# Designing a nanobody against a DUF427 domain-containing protein

The target is the DUF427 domain-containing protein from Goekera deserti.

Target sequence: MTTARWNGTVIAESDDIVTVEGNAYFPRESVVGDVLRPSATTSHCPWKGEASYFSLEVDGKTNTDAVWTYDAPKDAAAEITGRLAFWKGVEVS

Starting nanobody, numbered sequentially along the chain: QVQLVESGGGLVQPGGSLRLSCAASGFTFSNYAMAWFRQAPGKEREGVSWLRSGRDFTTYVDSVKDRFTISRHNANNTVYLQMNMLKPEDTAIYYCAAYPNGPITSDPEFYDYWGQGTQVTVSS

Predicted complex (target, then binder):
């Protein structure tokens, strides 16, 4: 069981993790509660393609762009399509 | 105050080797992922290699894979880029950058700290 926690609050939990480049990629459906907020932020990875972002909102606090995802990755990264990864103070254990 | 200071650049013949160093200060080095970027004259700055904080996960762009090796020495707050089998197209200013273990990206705005760069010239 792998858990993502921010400010002491569990925001995702799953046994179904794909690890790529040391980042744990959670199934989208493993998110606990209504914590994701849309973001216009994108970034480019040379081999995975374009990443999209969500912000987290938990107990009235916002963590901007703390979640990324590859909704349409390049073929080499197909296994993480639509999965969520966390940073910016989100603890994964 | 944060500093990243690159060194080890120079002039080398094709097929040669150089080892770049980046000395870091002013932040908790072990909490940051490190990357090397390069910028050739008239080109956009491009990511070359990435090394995650606290782990030995490394990533390289295809053009340098199996020729370049990124490593870090947390006790000395230093990241290295060993460059072997150098080619003229590797000629560029090489920059060290730090970011907090986010997604690997070629977008410079995702990096918190940058060095001043060190010139690498590969010429016969």
């Amino acid at each position: 069981m792998t858990t993502a926690r921010w400010n002491g609050t569990v925001i995702a939990e799953s046994d179904d993790i794909v690890t790529v480049e040391g980042n744990a990629y959670f199934p989208r459906e493993s998110v606990v509660g209504d914590v994701l907020r849309p973001s216009a932020t994108t970034s480019h990875c040379p081999w995975k393609g374009e990443a999209s972002y969500f912000s987290l909102e938990v107990d009235g606090k916002t963590n901007t762009d703390a979640v990324w995802t590859y909704d349409a990755p390049k073929d080499a990264a197909a296994e993480i399509t639509g999965r969520l990864a966390f940073w910016k103070g989100v603890e994964v254990s | 105050q944060v500093q990243l200071v690159e060194s080890g650049g120079g002039l080398v013949q094709p097929g040669g080797s150089l080892r770049l160093s980046c000395a870091a200060s002013g932040f908790t080095f072990s909490n940051y992922a490190m990357a090397w970027f390069r910028q050739a004259p008239g080109k956009e700055r491009e990511g070359v290699s990435w090394l995650r904080s606290g782990r030995d996960f490394t990533t390289y762009v295809d053009s340098v894979k199996d020729r370049f090796t990124i490593s870090r020495h947390n006790a000395n707050n230093t990241v290295y880029l060993q460059m072997n089998m150098l080619k003229p197209e590797d000629t560029a200013i090489y920059y060290c950058a730090a970011y907090p273990n986010g997604p690997i990206t070629s977008d410079p705005e995702f990096y918190d700290y940058w060095g001043q760069g060190t010139q690498v010239t590969v010429s016969s």

All structures and binding outcomes here are computed predictions, not measurements.

Trial 1. With the starting design as the reference, what does the replacement I104L in the binder's CDR3 do? Result: Predicted binding is about the same, and the reference stays. Leucine rests against target E21 and C45 just as isoleucine does, so the two similarly sized hydrophobic side chains appear interchangeable in this setting.

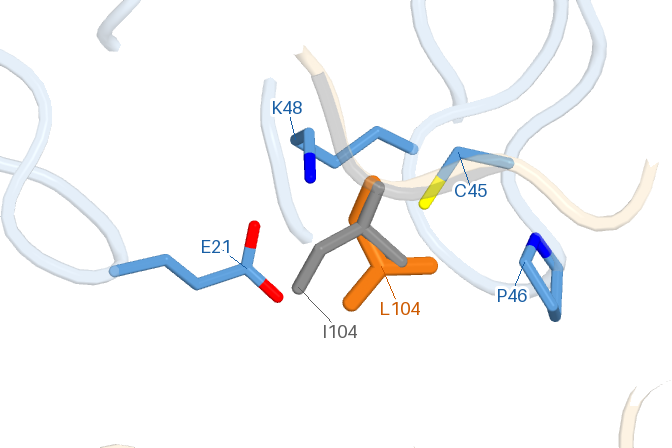
I104L is shown with the old side chain in gray, the new one in orange, and target E21, C45, P46 and K48 in blue. Throughout, dashed lines are the polar contacts of just the one model drawn; only those that persist from model to model count as bonds in the text.

Trial 2. How does a small polar residue, I104T, fare at the same position? Result: It is expected to neither help nor hurt, and it is not kept. Threonine stays against target C45 and trades packing with target E21 for a hydrogen bond to it, while binder R52 loses contact with target G22. The new bond may offset the smaller hydrophobic surface.

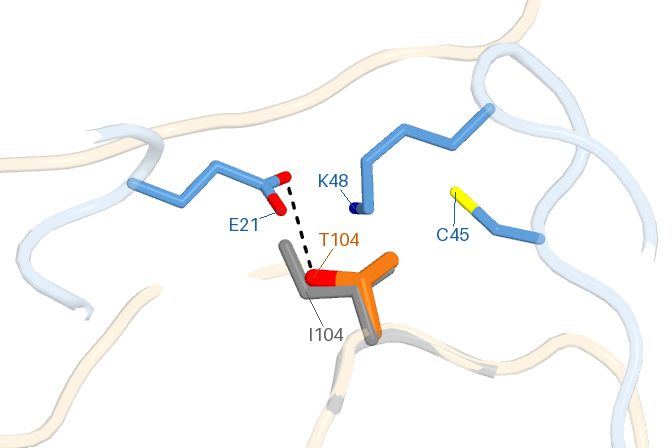
I104T is shown with target E21, C45 and K48.

Trial 3. What happens when T59H in CDR2 is combined with N101Y and F110H in CDR3? Result: The combination is predicted to impair binding and is dropped. Binder position 59 exchanges a hydrogen bond to target E21 for contact with target W47. Y101 packs and hydrogen-bonds with target G22 and N23, where asparagine makes only glancing contact. H110 keeps target S43 and bonds to the backbone of T42, but gives up phenylalanine's packing with T41, Y53 and W87. That loss may outweigh the gains, though no single replacement can be blamed.

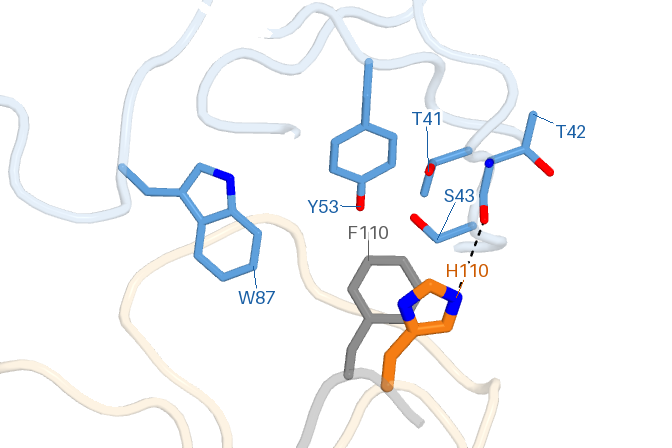
F110H is shown with target T41, T42, S43, Y53 and W87.

Trial 4. What follows from P103F, which puts an aromatic ring in place of a CDR3 proline? Result: Predicted binding is far weaker, so proline stays. In the reference, P103 nestles against target Y53, W68 and W87, whereas the variant cannot be placed reliably on the target. The compact proline ring probably both fits this aromatic patch and shapes the loop.

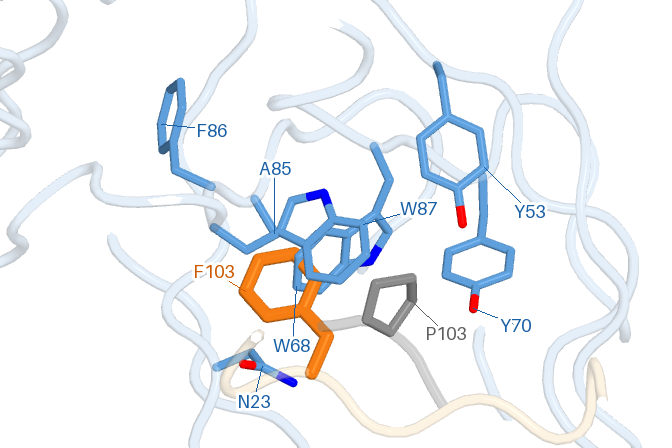
P103F is laid onto the earlier design's pose, with target residues including Y53, W68 and W87.

Trial 5. How does a positive charge in CDR3, from I104R, affect the design? Result: It is expected to reduce affinity greatly and is rejected. Arginine keeps contact with target E21 and forms a salt bridge to it, but loses target C45. Isoleucine, leucine and threonine all touch C45, which suggests that a compact fit there matters more than pairing charges.

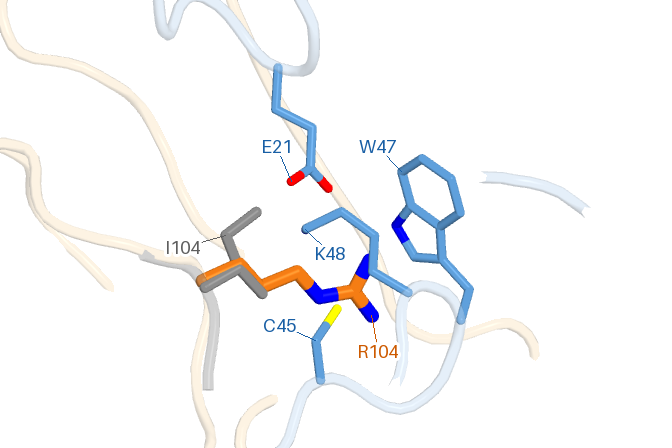
I104R is shown beside target E21, C45, W47 and K48.

Trial 6. What does adding a ring hydroxyl through F110Y in CDR3 do? Result: The variant is expected to be a weaker binder, and F110 remains. Tyrosine meets the same target residues as phenylalanine: T41, S43, Y53 and W87. Binder R52 loses contact with target G22, but that also happens in trial 2 at no evident cost, so the contacts do not explain the decline.

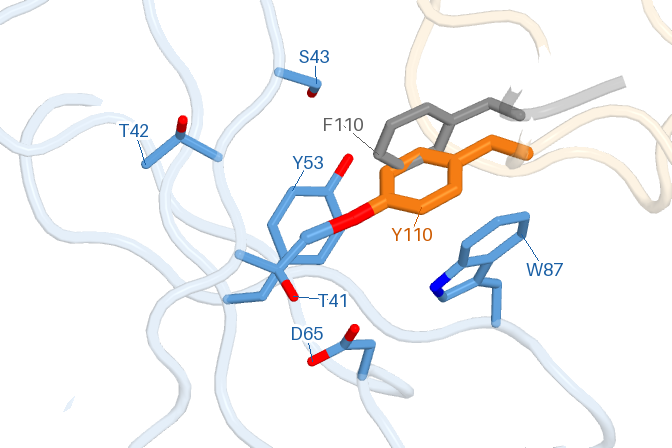
F110Y is shown among target residues including T41, S43, Y53 and W87.

Trial 7. How does a longer polar side chain in CDR3, T105Q, compare with the reference? Result: It is predicted to impair binding severely and is discarded. Threonine hydrogen-bonds to the backbone of target H44, while glutamine bonds to target S43 and Y53 instead. Binder D107 also loses its bond to the H44 backbone, and binder F110 comes away from target Y53 and W87. Glutamine may make its own bonds at the expense of these neighbors.

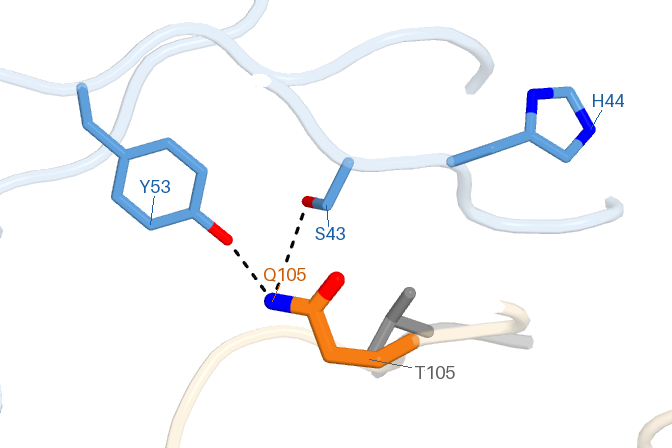
T105Q is shown with target S43, H44 and Y53.

Trial 8. What if F110Q exchanges that CDR3 aromatic ring for an amide? Result: Predicted binding is weaker, and the reference is unchanged. Phenylalanine lies against target T41, S43, Y53 and W87, but glutamine only grazes T41, T42, S43 and Y53. A flexible polar side chain seems a poor substitute for a flat hydrophobic ring on this surface.

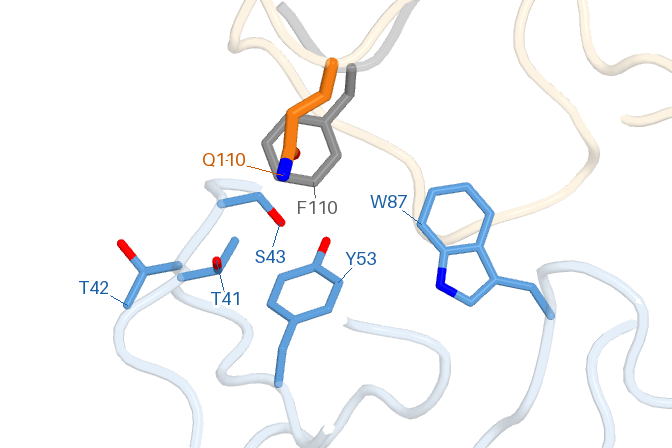
F110Q is shown near target T41, T42, S43, Y53 and W87.

Trial 9. What comes of giving a CDR3 glycine a side chain, through G102N? Result: This is expected to hurt greatly, so glycine is retained. G102 only brushes target N23, W68 and W87. Asparagine packs against W87, while binder F110 loses target T41. These modest changes hardly explain so large a decline, but the loop may need the tight spacing or backbone angles that glycine allows.

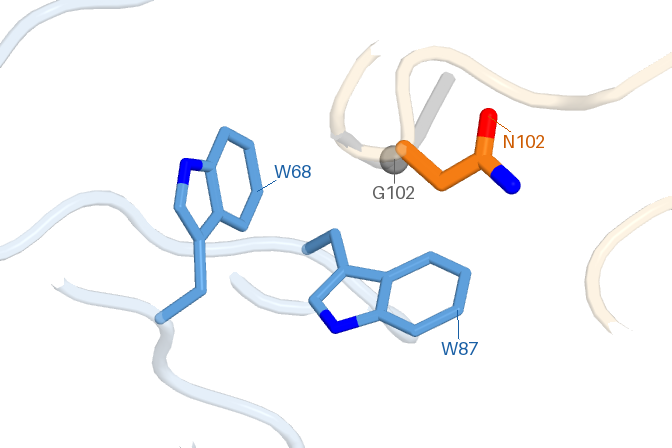
G102N is shown with target W68 and W87.

Trial 10. How does the hydrophobic replacement G102L fare at that position? Result: The variant is expected to be a much weaker binder and is set aside. Leucine makes only faint contact with target W87. Nearby, binder P100, P103 and I104 lose their packing with target W87, Y53 and E21, respectively. Since polar and nonpolar side chains both fare poorly, bulk or loop geometry is a likelier cause than polarity.

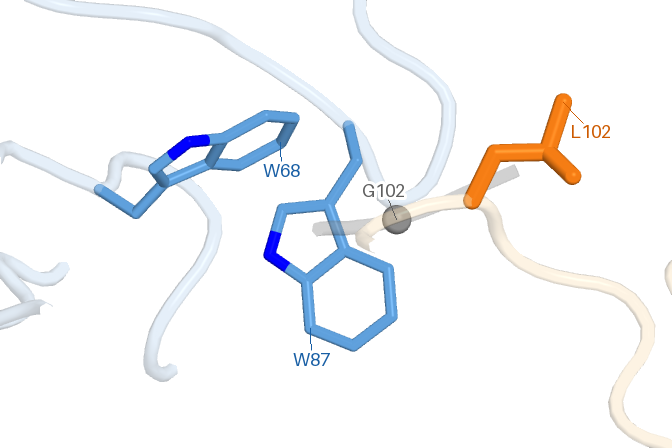
G102L is shown beside target W68 and W87.

Trial 11. What is the effect of T105I, which keeps a branched side chain in CDR3 but removes its hydroxyl? Result: It is predicted to improve binding, and this design becomes the reference. Isoleucine gives up threonine's hydrogen bond to the backbone of target H44 and packs against target S43, while binder D107 gains a bond to H44. Binder P100 loses target W87, and binder P103 and F110 lose target Y53. The fit along S43 and H44 apparently outweighs these losses, and threonine's own bond looks dispensable.

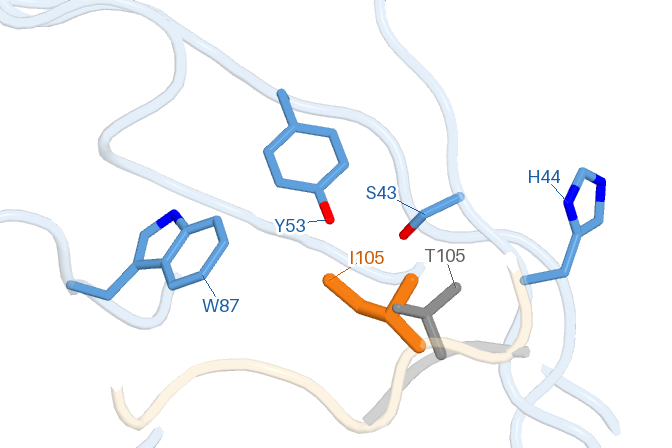
T105I is shown with target S43, H44, Y53 and W87.

Trial 12. On the new reference, what do R52E in CDR2 and G102V and I104Y in CDR3 do together? Result: They are expected to reduce affinity sharply, and none is kept. In the reference, R52 hydrogen-bonds to target N23 and the backbone of target E21, the G102 backbone bonds to N23, and I104 touches target C45. The variant has no dependable placement to compare. Losing glycine is a plausible cause, as is putting a negative charge near E21, but the effects cannot be separated.

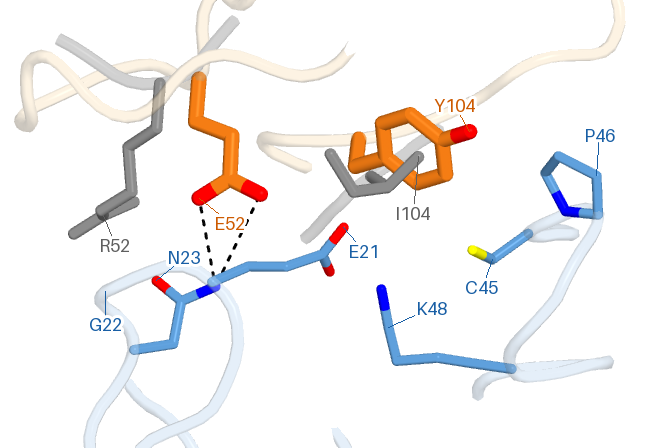
I104Y and R52E are shown with target E21, G22, N23, C45, P46 and K48.

Trial 13. What does I104L do now that its CDR3 neighbor is I105? Result: Predicted binding is stronger, and L104 joins I105 in the reference. Here I104 packs only against target C45, whereas leucine reaches both C45 and P46, and binder P103 regains target Y53. The same replacement is neutral in trial 1, so the value of leucine's shape appears to depend on the residue beside it.

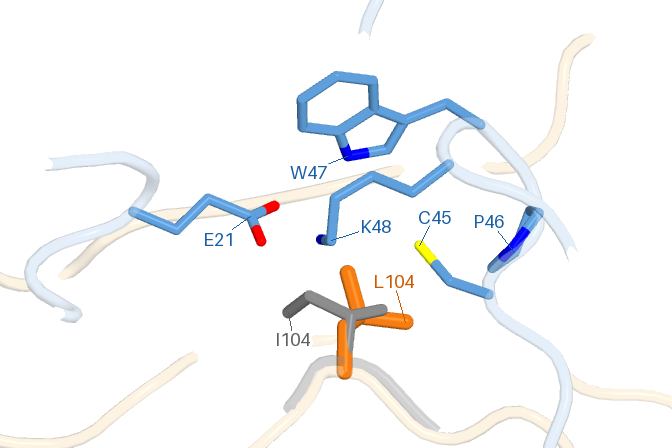
I104L is shown with target E21, C45, P46, W47 and K48.

Trial 14. How does a flexible, unbranched side chain in CDR3, G102M, perform? Result: It is predicted to impair binding greatly, and glycine stays. Methionine preserves the backbone hydrogen bond to target N23 and adds packing with target W68 and W87. However, binder Y99 loses W87, binder P103 loses target Y53, and binder R52 trades its N23 bond for a salt bridge with target E21. Again, a side chain here seems to unsettle the surrounding loop.

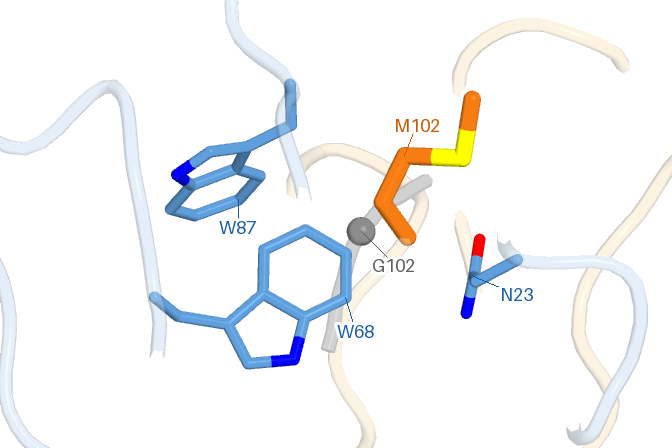
G102M is shown with target N23, W68 and W87.

Trial 15. What happens when R55Y swaps a charged CDR2 residue for an aromatic one? Result: Predicted affinity is essentially unchanged, so the reference keeps R55. Arginine scarcely reaches target G22, while tyrosine lies against it. That added contact seems to contribute little.

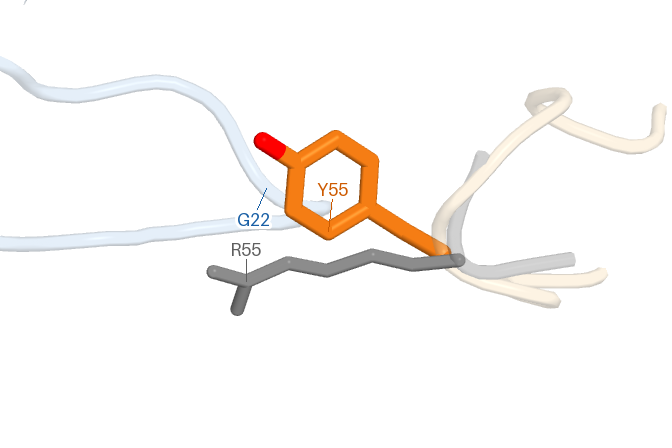
R55Y is shown next to target G22.

Trial 16. How does the design respond to A33I in CDR1, F57Y in CDR2 and S106R in CDR3? Result: Together they are expected to enhance affinity, and all three enter the reference. Binder position 33 has no consistent target contact before or after, and Y57 meets target E21 and G22 as phenylalanine does. R106 keeps the backbone-to-backbone hydrogen bond with target H44 and the contact with target P46, exchanging serine's additional bond to the H44 backbone for packing against H44. Binder R52 gains a salt bridge with E21 and binder R55 settles against G22, while binder R52 and G102 lose their bonds to target N23. The added packing and charge pairing may explain the gain, but no replacement is tested alone.

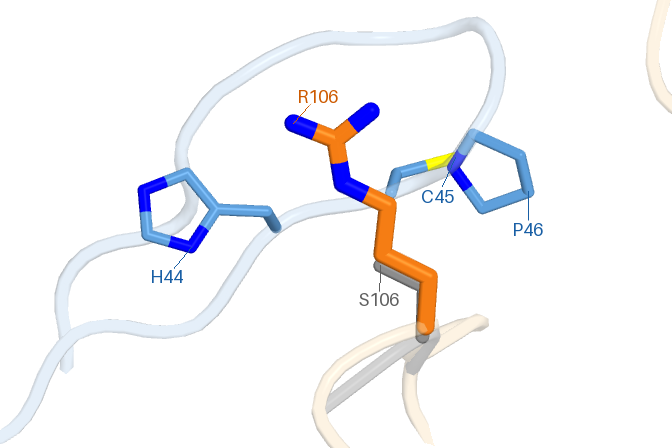
S106R is shown with target H44, C45 and P46.

Trial 17. What does P103F do in this altered CDR3? Result: The variant is expected to be a far weaker binder, and the reference stands. Proline sits against target Y53, W68 and W87, while the phenylalanine variant again yields no reliable binding arrangement. The repeat suggests that this site needs proline's size or rigidity in either setting.

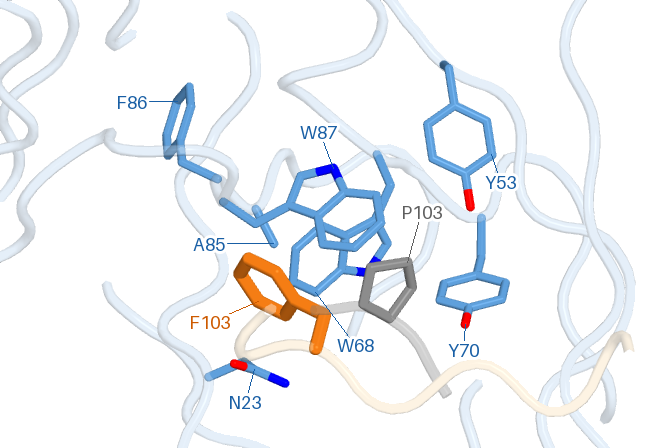
P103F is overlaid on the earlier design's pose, near target residues including Y53, W68 and W87.

The best design overall comes from trial 16 and carries A33I, F57Y, I104L, T105I and S106R. Its predicted binding is far stronger than that of the starting design, and its interface is modelled with confidence.

Final sequence: QVQLVESGGGLVQPGGSLRLSCAASGFTFSNYIMAWFRQAPGKEREGVSWLRSGRDYTTYVDSVKDRFTISRHNANNTVYLQMNMLKPEDTAIYYCAAYPNGPLIRDPEFYDYWGQGTQVTVSS

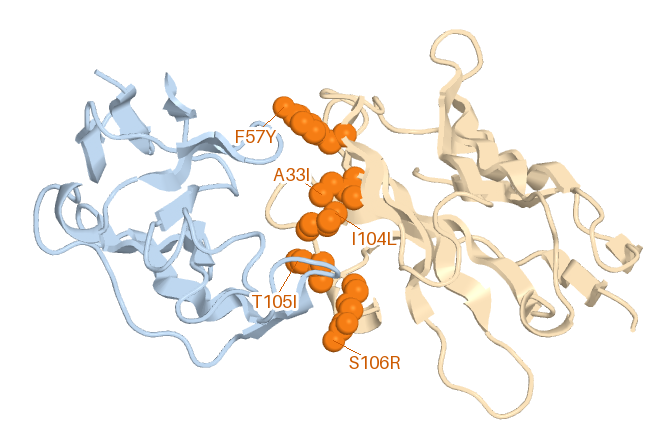
The whole final complex is shown with the target in pale blue, the binder in pale orange, and side chains that differ from the start as orange spheres.

Against this target, the predictions favor a CDR3 that runs along target S43 to P46 and covers the aromatic patch of Y53, W68 and W87. Binder positions 104 and 105 do best with medium-sized hydrophobic side chains: leucine against target C45 and P46, paired with isoleucine against S43. Binder R106 holds target H44 through its backbone and by packing, and binder D107 adds hydrogen bonds to it. The predictions also favor binder glycine at 102, proline at 103 on the aromatic patch, and phenylalanine at 110 against target T41 and S43, with binder Y99 resting on target W87.

In the favored design, CDR2 supplies support: binder R52 pairs with target E21, binder R55 and Y57 gather around target G22, and binder W50 and T59 touch target P46. A33I, F57Y and S106R are supported only as a set. The predictions argue against added bulk at binder position 102, phenylalanine at 103, arginine at 104, glutamine at 105, and tyrosine or glutamine at 110, even where such a replacement makes a new contact of its own.